Biochemist: The target is a bacterial type II secretion system protein, a GspE N-terminal domain-containing protein.
Target sequence: MTTTSFILPHLFEALSNEIRIDRVDWIIVTKYAESWKLSVADALLDLNYVDESSLARCLARSHNLPYIPSHQLKYDFSEVSLENFDDLMSVGAAPLSEYRLAICNPYDDHRGYLDNKFCEREMIVTERSAIIDALRKHGLHEWLEDEDKEQDSKPLPK
Starting binder, the first incumbent: MERISRAERRRRLKRGARAAFKRYRRRRRSGKGEDDAEWFERMAEHFEDILEEAYEEDERARR

The two are predicted to dock like this:
């Protein structure tokens, strides 16, 4: 039995008009998410089933949160440190101010971490890659080795 | 309008496995010696199983 299948009915309905996937695809996405302990949203992106802006808008709407396109956001990295950097990269979240937090994935298991580390802030949904790229650029400037940058550019196996 | 082929679904699963493995590798503690290619190959049977199960599940639902 798929463990995320009962979360999917509302997300599937919200997304079905915006992405062209059928039942086989939803089953694949669900099993992939279970295998790597990812949200369905992250699985859809990893598998390239949906573009990021469409997903961000749908997730915002389905969770009653605001959506702001990433190009309209300005990140505040003063609260990003080596202590929280890897977790922020994993979750896909970044501070915008002491009152606002950009997120890409409003599922509850990520929210507990964010509420604990950043107090309750207004959460703004935006594109995952924009958050990750902004965090990585900051980390490369501050702490990350050039080796990490080159690993991301390595050819993938066939 | 057009349905995604089985071959394309397999390619998406491979792409996904690479993305997940890159993420996992970044967080993995050093020193334990599984080669990146070996990790990926161990997962190859897994996404063939996912693909097969998805088609079987869809076929059952169509009845």
């Amino acid at each position: 039995m798929t463990t995320t299948s009962f979360i999917l009915p509302h997300l599937f309905e919200a997304l079905s008009n915006e992405i062209r996937i059928d039942r086989v695809d939803w089953i694949i996405v669900t099993k992939y998410a279970e295998s790597w302990k990812l949200s369905v949203a992250d699985a859809l992106l990893d598998l390239n089933y949906v573009d990021e802006s469409s997903l961000a808008r749908c997730l915002a709407r389905s969770h009653n949160l605001p959506y702001i396109p990433s190009h309209q956001l300005k990140y505040d990295f003063s609260e990003v440190s080596l202590e929280n950097f890897d977790d922020l990269m994993s979750v896909g979240a970044a501070p915008l101010s002491e009152y606002r937090l950009a997120i890409c994935n409003p599922y509850d298991d990520h929210r507990g971490y964010l509420d604990n580390k950043f107090c309750e802030r207004e959460m703004i949904v935006t594109e995952r890659s924009a958050i990750i790229d902004a965090l990585r650029k900051h980390g490369l400037h501050e702490w990350l080795e050039d080796e990490d940058k080159e690993q991301d550019s390595k050819p993938l196996p066939k | 309008m057009e349905r995604i082929s089985r071959a394309e679904r397999r390619r998406r699963l491979k792409r996904g496995a690479r993305a997940a493995f890159k993420r996992y590798r970044r967080r993995r503690r050093s020193g334990k010696g599984e080669d990146d290619a070996e990790w990926f190959e161990r997962m190859a049977e897994h996404f063939e199983d996912i693909l097969e199960e998805a088609y079987e599940e869809d076929e059952r639902a169509r009845r």

Structural biologist: Structures and outcomes here are all computed, not measured: every effect we report rests on how a structure prediction model rates the interface.

Biochemist: The first trial is R12W/A54Y. Binder Arg12, on helix 1, packs against target Tyr49; binder Ala54, on helix 2, sits against target Ile27 and Ile28. If the pair were adopted, would it be worth keeping for binding?

Structural biologist: No, predicted binding falls sharply, so the incumbent stays. The model finds no dependable placement for this variant, so no new contacts can be read. One inference is that two large aromatic side chains are too bulky here, Tyr54 especially, since it replaces a small alanine. The trial can't separate them.

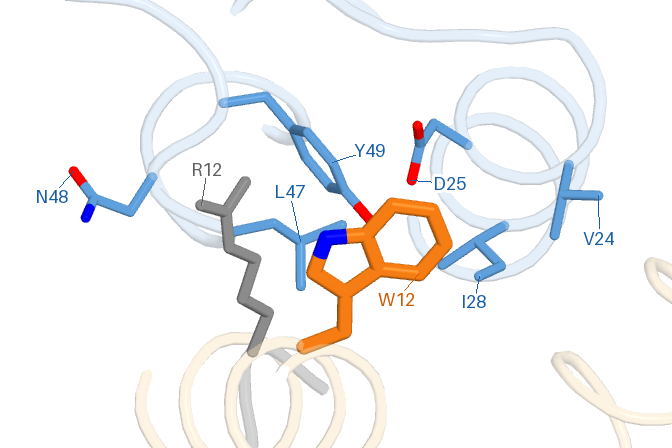
R12W laid onto the earlier design's pose, with the old side chain in gray, the new one in orange and target residues including Leu47, Asn48 and Tyr49 in blue. Dashes in these pictures mark polar contacts in a single prediction; the text follows the consensus of the predictions, so the two can differ.

Biochemist: Next is K14R/A17L, both on helix 1. Lys14 only grazes target Lys158, and Ala17 has a similarly slight touch on target Tyr32. Does this variant bind the target less well than the incumbent?

Structural biologist: No, about as well, by prediction, and the incumbent is kept. Arg14's side chain now hydrogen-bonds to the backbone of target Lys158, while Leu17 still only brushes Tyr32. Presumably one extra polar contact at the edge of the interface adds little.

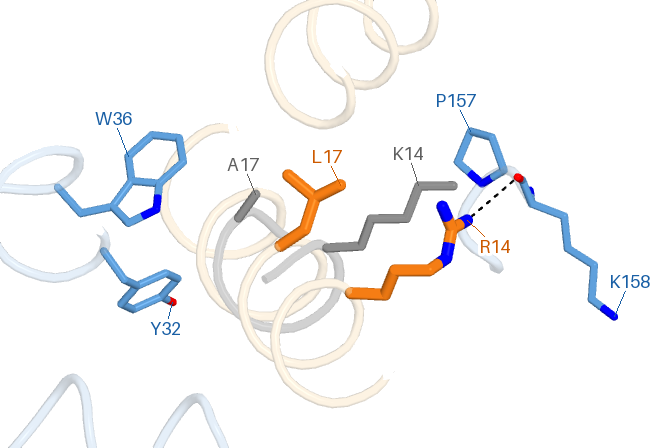
K14R and A17L, shown with target residues Tyr32, Trp36, Pro157 and Lys158.

Biochemist: Now R18L/L51F. On helix 1, the side chain of Arg18 hydrogen-bonds to the backbone of target Pro157. On helix 2, Leu51 lightly touches target Ile28. Is the pair likely to harm binding?

Structural biologist: Yes, it is predicted to be harmful, and the incumbent stays. Neither Leu18 nor Phe51 holds a lasting contact with the target. Leucine can't replace arginine's hydrogen bond, which may contribute, but the larger Phe51 may matter as much.

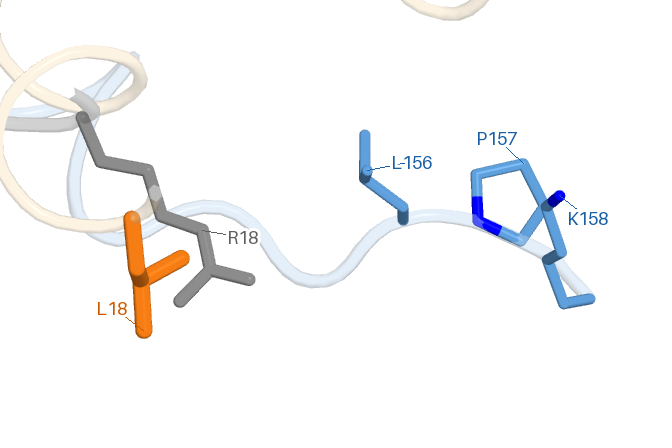
R18L, shown with target residues Leu156, Pro157 and Lys158.

Biochemist: The next trial is M1S/I4R, in the loop before helix 1. Met1 has no lasting contact, and Ile4 packs against target Tyr49. With these mutations, does the binder hold the target more or less avidly?

Structural biologist: More avidly, the model predicts, so M1S/I4R is carried forward in a new incumbent. Arg4 forms a salt bridge with target Asp25, hydrogen-bonds through its side chain to the backbone of target Arg20, and still packs on Tyr49. Ser1 only grazes Arg20. The likely reason is charge: arginine can pair with an acidic residue where isoleucine can't. Even so, the two mutations were tried only together.

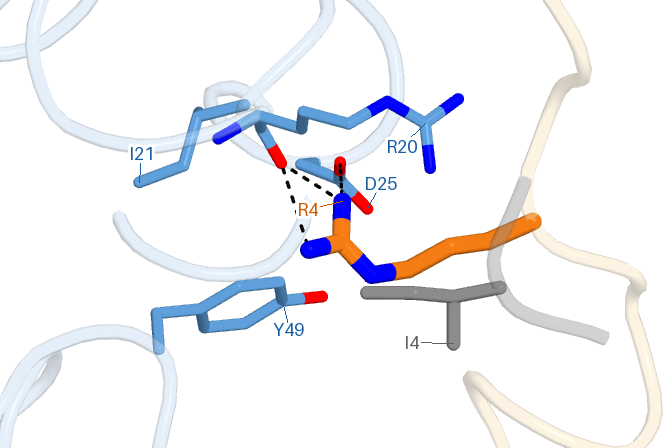
I4R, shown with target residues Arg20, Ile21, Asp25 and Tyr49.

Biochemist: On that incumbent comes R12F/R15H, both on helix 1. Arg12's side chain now hydrogen-bonds to the backbone of target Leu47 and Asn48 and packs on Tyr49, while Arg15 packs on Asn48. Would this pair be worth keeping?

Structural biologist: Yes, binding is predicted to improve, and both mutations are carried forward. Phe12 packs on Asn48 and Tyr49, and His15 on Leu47 and Asn48. Elsewhere, the salt bridge from binder Arg3 to target Asp22 is lost. Perhaps an aromatic ring suits the surface beside Tyr49 better than a charged chain, though the shares of Phe12 and His15 are unknown.

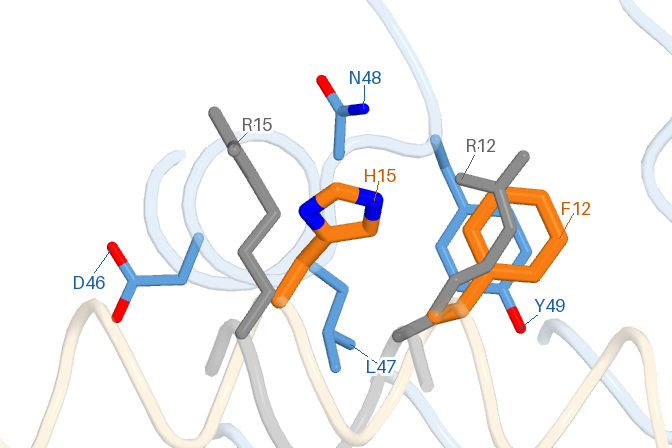
R12F and R15H, shown with target residues Asp46, Leu47, Asn48 and Tyr49.

Biochemist: Then L13S/A20I, again on helix 1. Leu13 packs on target Ile28, and Ala20 on target Trp36. Does this variant bind less well than the incumbent?

Structural biologist: Yes, less well, by prediction, so the incumbent stands. The binder shifts in its modelled pose, and neither Ser13 nor Ile20 keeps a lasting contact. Binder Arg11 gains salt bridges with target Asp22 and Asp25, evidently without making up the loss. Small, polar serine is a poor substitute for leucine against isoleucine, but Ile20 could also be disruptive.

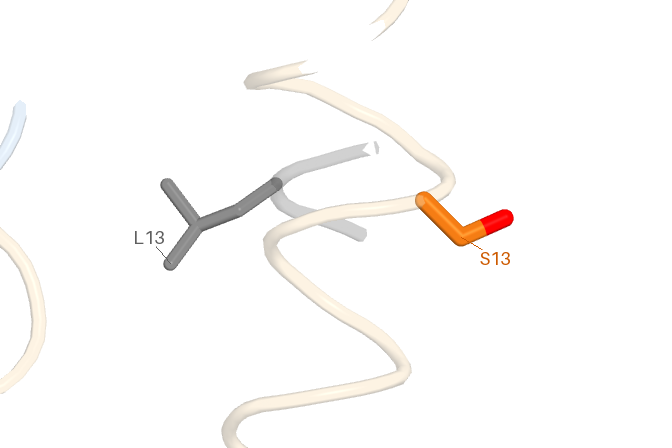
L13S, with the old binder laid onto the new pose and no target residue close enough to be drawn.

Biochemist: What about R18E/K22R on helix 1? In this incumbent neither Arg18 nor Lys22 has a lasting target contact. Is the change likely to be harmful?

Structural biologist: No, it is predicted to be close to neutral, and the incumbent is unchanged. Glu18 and Arg22 don't settle against the target either. That probably explains the small effect, even with a reversed charge at position 18.

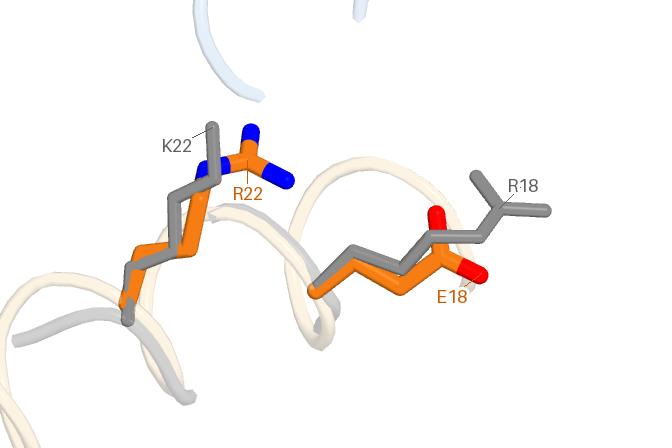
R18E and K22R, with no target residue close enough to be drawn.

Biochemist: Next, E2P/A19V. Glu2, in the loop, just reaches target Asp22; Ala19, on helix 1, packs on target Asp46. Does the binder now hold on more or less avidly?

Structural biologist: Neither, apparently: predicted binding hardly moves, and the incumbent stays. Pro2 makes a backbone hydrogen bond to target Arg20, and Val19 still packs on Asp46. The backbone hydrogen bond between binder Gly16 and Asp46 disappears, while His15 gains one to Asp46's backbone. Valine is only modestly larger than alanine, which may be why it fits.

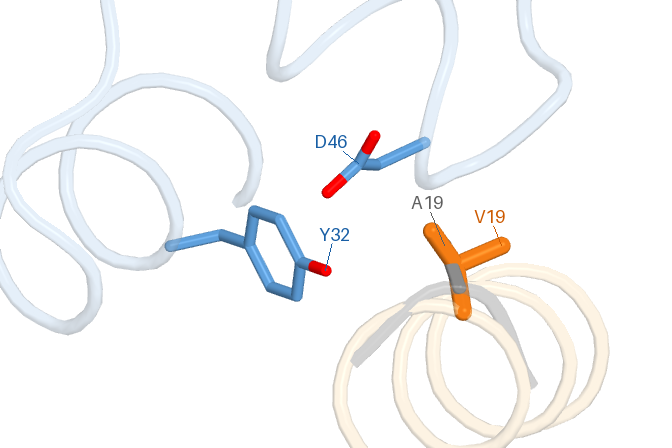
A19V, shown with target residues Tyr32 and Asp46.

Biochemist: Position 19 returns in A19H/I50S. Ala19 packs on target Asp46, and Ile50, on helix 2, packs on target Ile28 and Lys31. Would this be worth adopting?

Structural biologist: No, a large loss of binding is predicted, and the incumbent remains. The model can't place this variant reliably, so its contacts stay unknown. Ser50 would give up greasy surface near Ile28, and His19 is much bulkier than alanine. Either could be to blame.

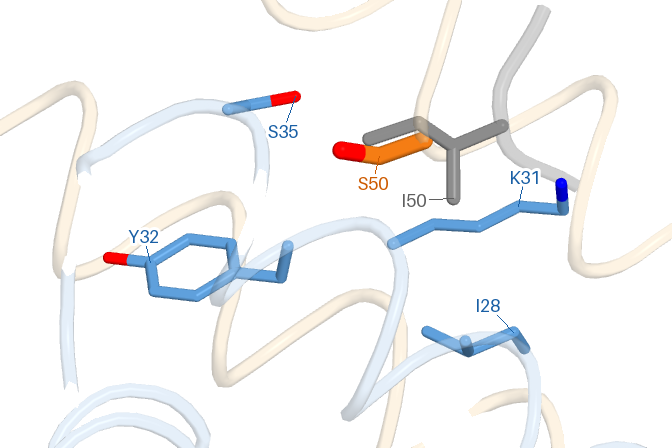
I50S laid onto the earlier design's pose, shown with target residues Ile28, Lys31, Tyr32 and Ser35.

Biochemist: Now F47Y/I50M, both on helix 2. Phe47 packs on target Tyr32 and Trp36; Ile50 packs on Ile28 and Lys31. Is this variant a weaker binder than the incumbent?

Structural biologist: No, it is predicted to do about as well, so the incumbent is kept. Tyr47 still packs on Tyr32 and adds a hydrogen bond to Trp36. Met50 packs on Lys31 and Tyr32, while binder Leu51 picks up Ile28. Both replacements keep the general character of the originals, aromatic at 47 and hydrophobic at 50, which may be why little changes.

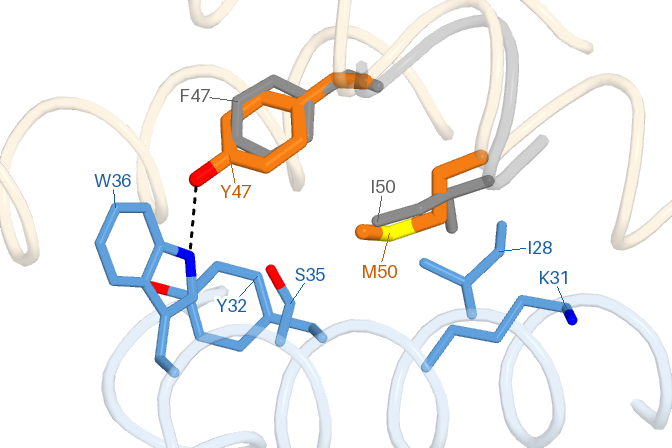
I50M and F47Y, shown with target residues Ile28, Lys31, Tyr32, Ser35 and Trp36.

Biochemist: Next is H15R/A20Q on helix 1. His15 packs on target Leu47 and Asn48, and Ala20 on target Trp36. Is harm likely?

Structural biologist: No, the predicted effect is roughly neutral, and the incumbent stays. Arg15 packs on the same two residues. Gln20 hydrogen-bonds to Tyr32, Trp36 and Asp46, but Gly16 loses its backbone hydrogen bond with Asp46. Gains and losses may offset each other.

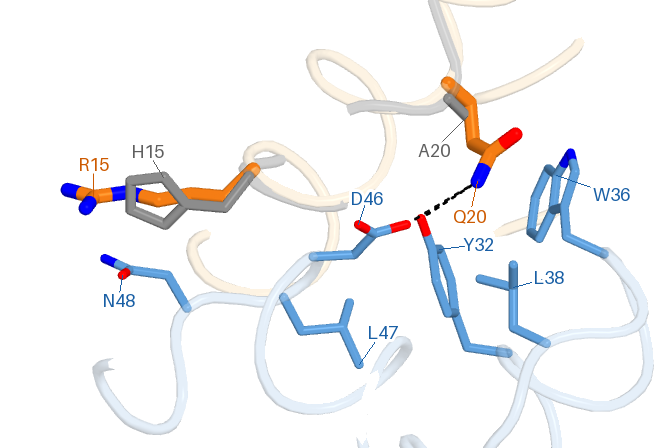
A20Q and H15R, shown with target residues including Tyr32, Trp36, Asp46 and Leu47.

Biochemist: That brings up G16S/R27M on helix 1. Gly16 makes backbone hydrogen bonds to target Tyr32 and Asp46; Arg27 has no lasting contact. More avid, or less?

Structural biologist: Much less avid, according to the prediction, so the incumbent holds. Ser16 turns to Leu47, packing there and hydrogen-bonding to its backbone, and both of glycine's hydrogen bonds are lost. Met27 still touches nothing steadily. Losing the Asp46 bond alone went with little change in earlier trials, so the Tyr32 bond, or simply the lack of a side chain, may matter more.

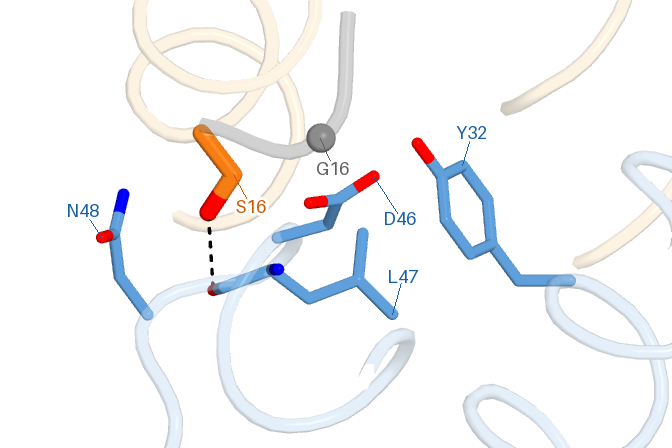
G16S, shown with target residues Tyr32, Asp46, Leu47 and Asn48.

Biochemist: Consider E2K/F47Y. Loop residue Glu2 barely reaches target Asp22, and Phe47, on helix 2, packs on target Tyr32 and Trp36. Would it be worth keeping?

Structural biologist: Not especially; predicted binding is nearly unchanged, and the incumbent stays. Lys2 makes a backbone hydrogen bond to Arg20. Tyr47 again packs on Tyr32 and hydrogen-bonds to Trp36. It seems an aromatic ring is what position 47 needs, with or without the hydroxyl.

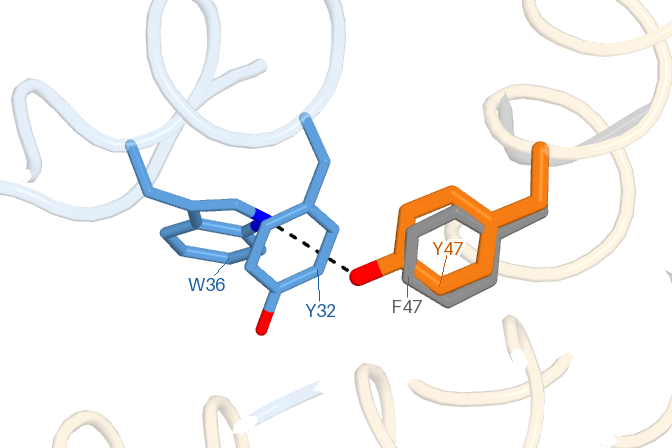
F47Y, shown with target residues Tyr32 and Trp36.

Biochemist: Now F12R/R27E on helix 1. Phe12 packs on target Asn48 and Tyr49, and Arg27 has no steady partner. Does it bind less well than the incumbent?

Structural biologist: Yes, the model expects weaker binding, and the incumbent is retained. Arg12 hydrogen-bonds to the backbone of Leu47 and Asn48 and packs on Leu47 and Tyr49; Glu27 finds no partner. The contacts don't readily explain the loss. Phenylalanine's ring may simply suit this spot better.

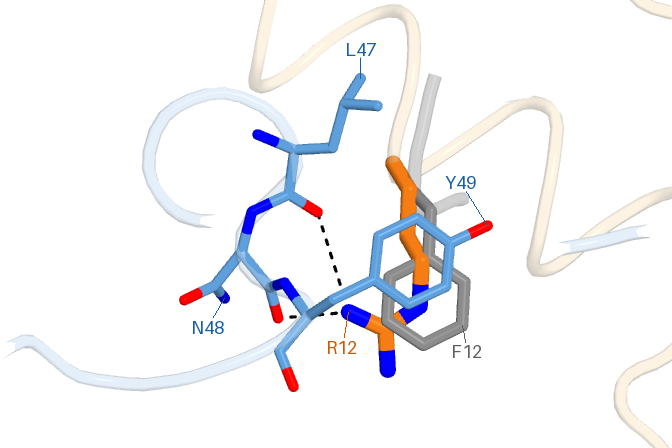
F12R, shown with target residues Leu47, Asn48 and Tyr49.

Biochemist: And F12W/E53R? Phe12 has the same contacts as before. Glu53, on helix 2, packs on target Lys31 and forms a salt bridge with it. Is harm likely?

Structural biologist: Yes, harm is predicted, and the incumbent stays. Trp12 still packs on Asn48 and Tyr49. Arg53 packs on Lys31 but can't form the salt bridge, and it sets two positive charges near each other. That makes E53R the likelier culprit, though the larger Trp12 isn't cleared.

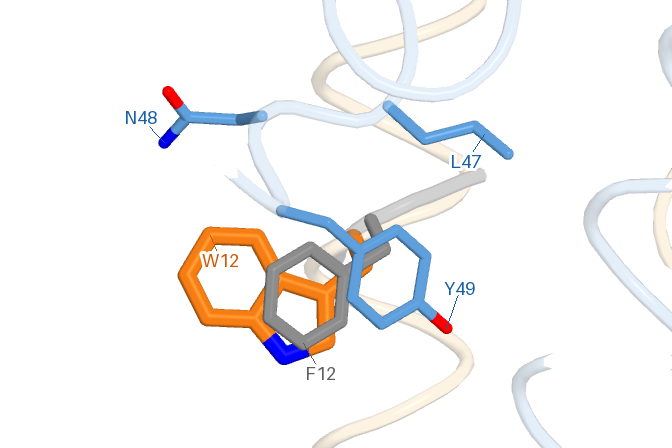
F12W, shown with target residues Leu47, Asn48 and Tyr49.

Biochemist: Then E8D/R27W on helix 1. Glu8 forms a salt bridge with target Arg20, while Arg27 has no lasting contact. Is the grip more or less avid?

Structural biologist: Less avid, the model predicts, so the incumbent is kept. The pose shifts: Asp8 loses Arg20, packs on Ile28 and lies near the like-charged Asp25. Trp27 gains no steady contact. Aspartate's shorter side chain may not suit the Arg20 pairing, but Trp27 can't be ruled out.

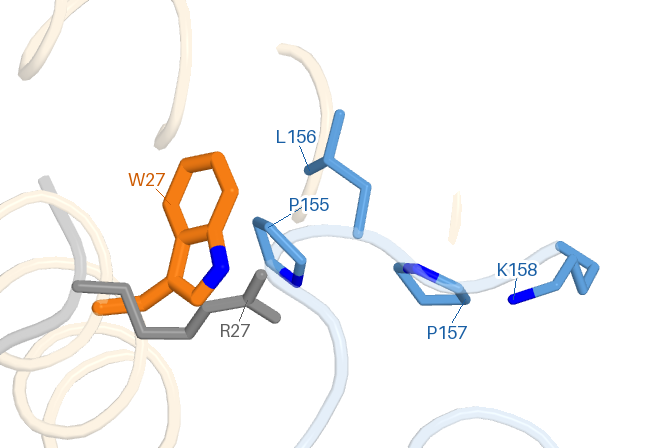
R27W, shown with target residues Pro155, Leu156, Pro157 and Lys158.

Biochemist: Which design stands at the end?

Structural biologist: The one carrying M1S/I4R and R12F/R15H, predicted to bind better than the starting binder.
Final binder: SERRSRAERRRFLKHGARAAFKRYRRRRRSGKGEDDAEWFERMAEHFEDILEEAYEEDERARR

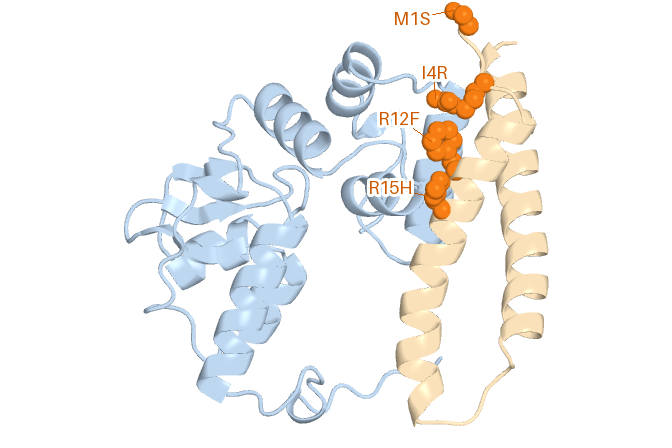
The whole final complex, with the target in pale blue, the binder in pale orange and the side chains that differ from the start as orange spheres.

Biochemist: So what does this target want from a binder?

Structural biologist: The predictions favor charges that complement the target's. Arg4 and Arg9 face target Asp25, Arg23 faces Asp46, Glu8 faces Arg20, and Glu53 and Glu57 face Lys31. Arg9, Arg23 and Glu57 were never varied, so their importance is inferred from contacts alone.

Biochemist: And the uncharged positions?

Structural biologist: Position 12 favors phenylalanine over arginine or tryptophan, though every test there included a second mutation. Position 47 accepts phenylalanine or tyrosine against Tyr32 and Trp36. Position 50 takes isoleucine or methionine, and leucine looks right at 13; serine was in a losing pair at both. Glycine seems best at 16, where the binder's backbone meets Tyr32. Position 19 tolerates alanine or valine, position 20 alanine or glutamine, and position 15 histidine or arginine.

Biochemist: What should be avoided?

Structural biologist: The predictions advise against putting a positive charge beside Lys31, polar serine in the greasy contacts, or bulk where the helices pack closely, as at 19 and 54. Those warnings come from paired mutations, so each deserves a test on its own.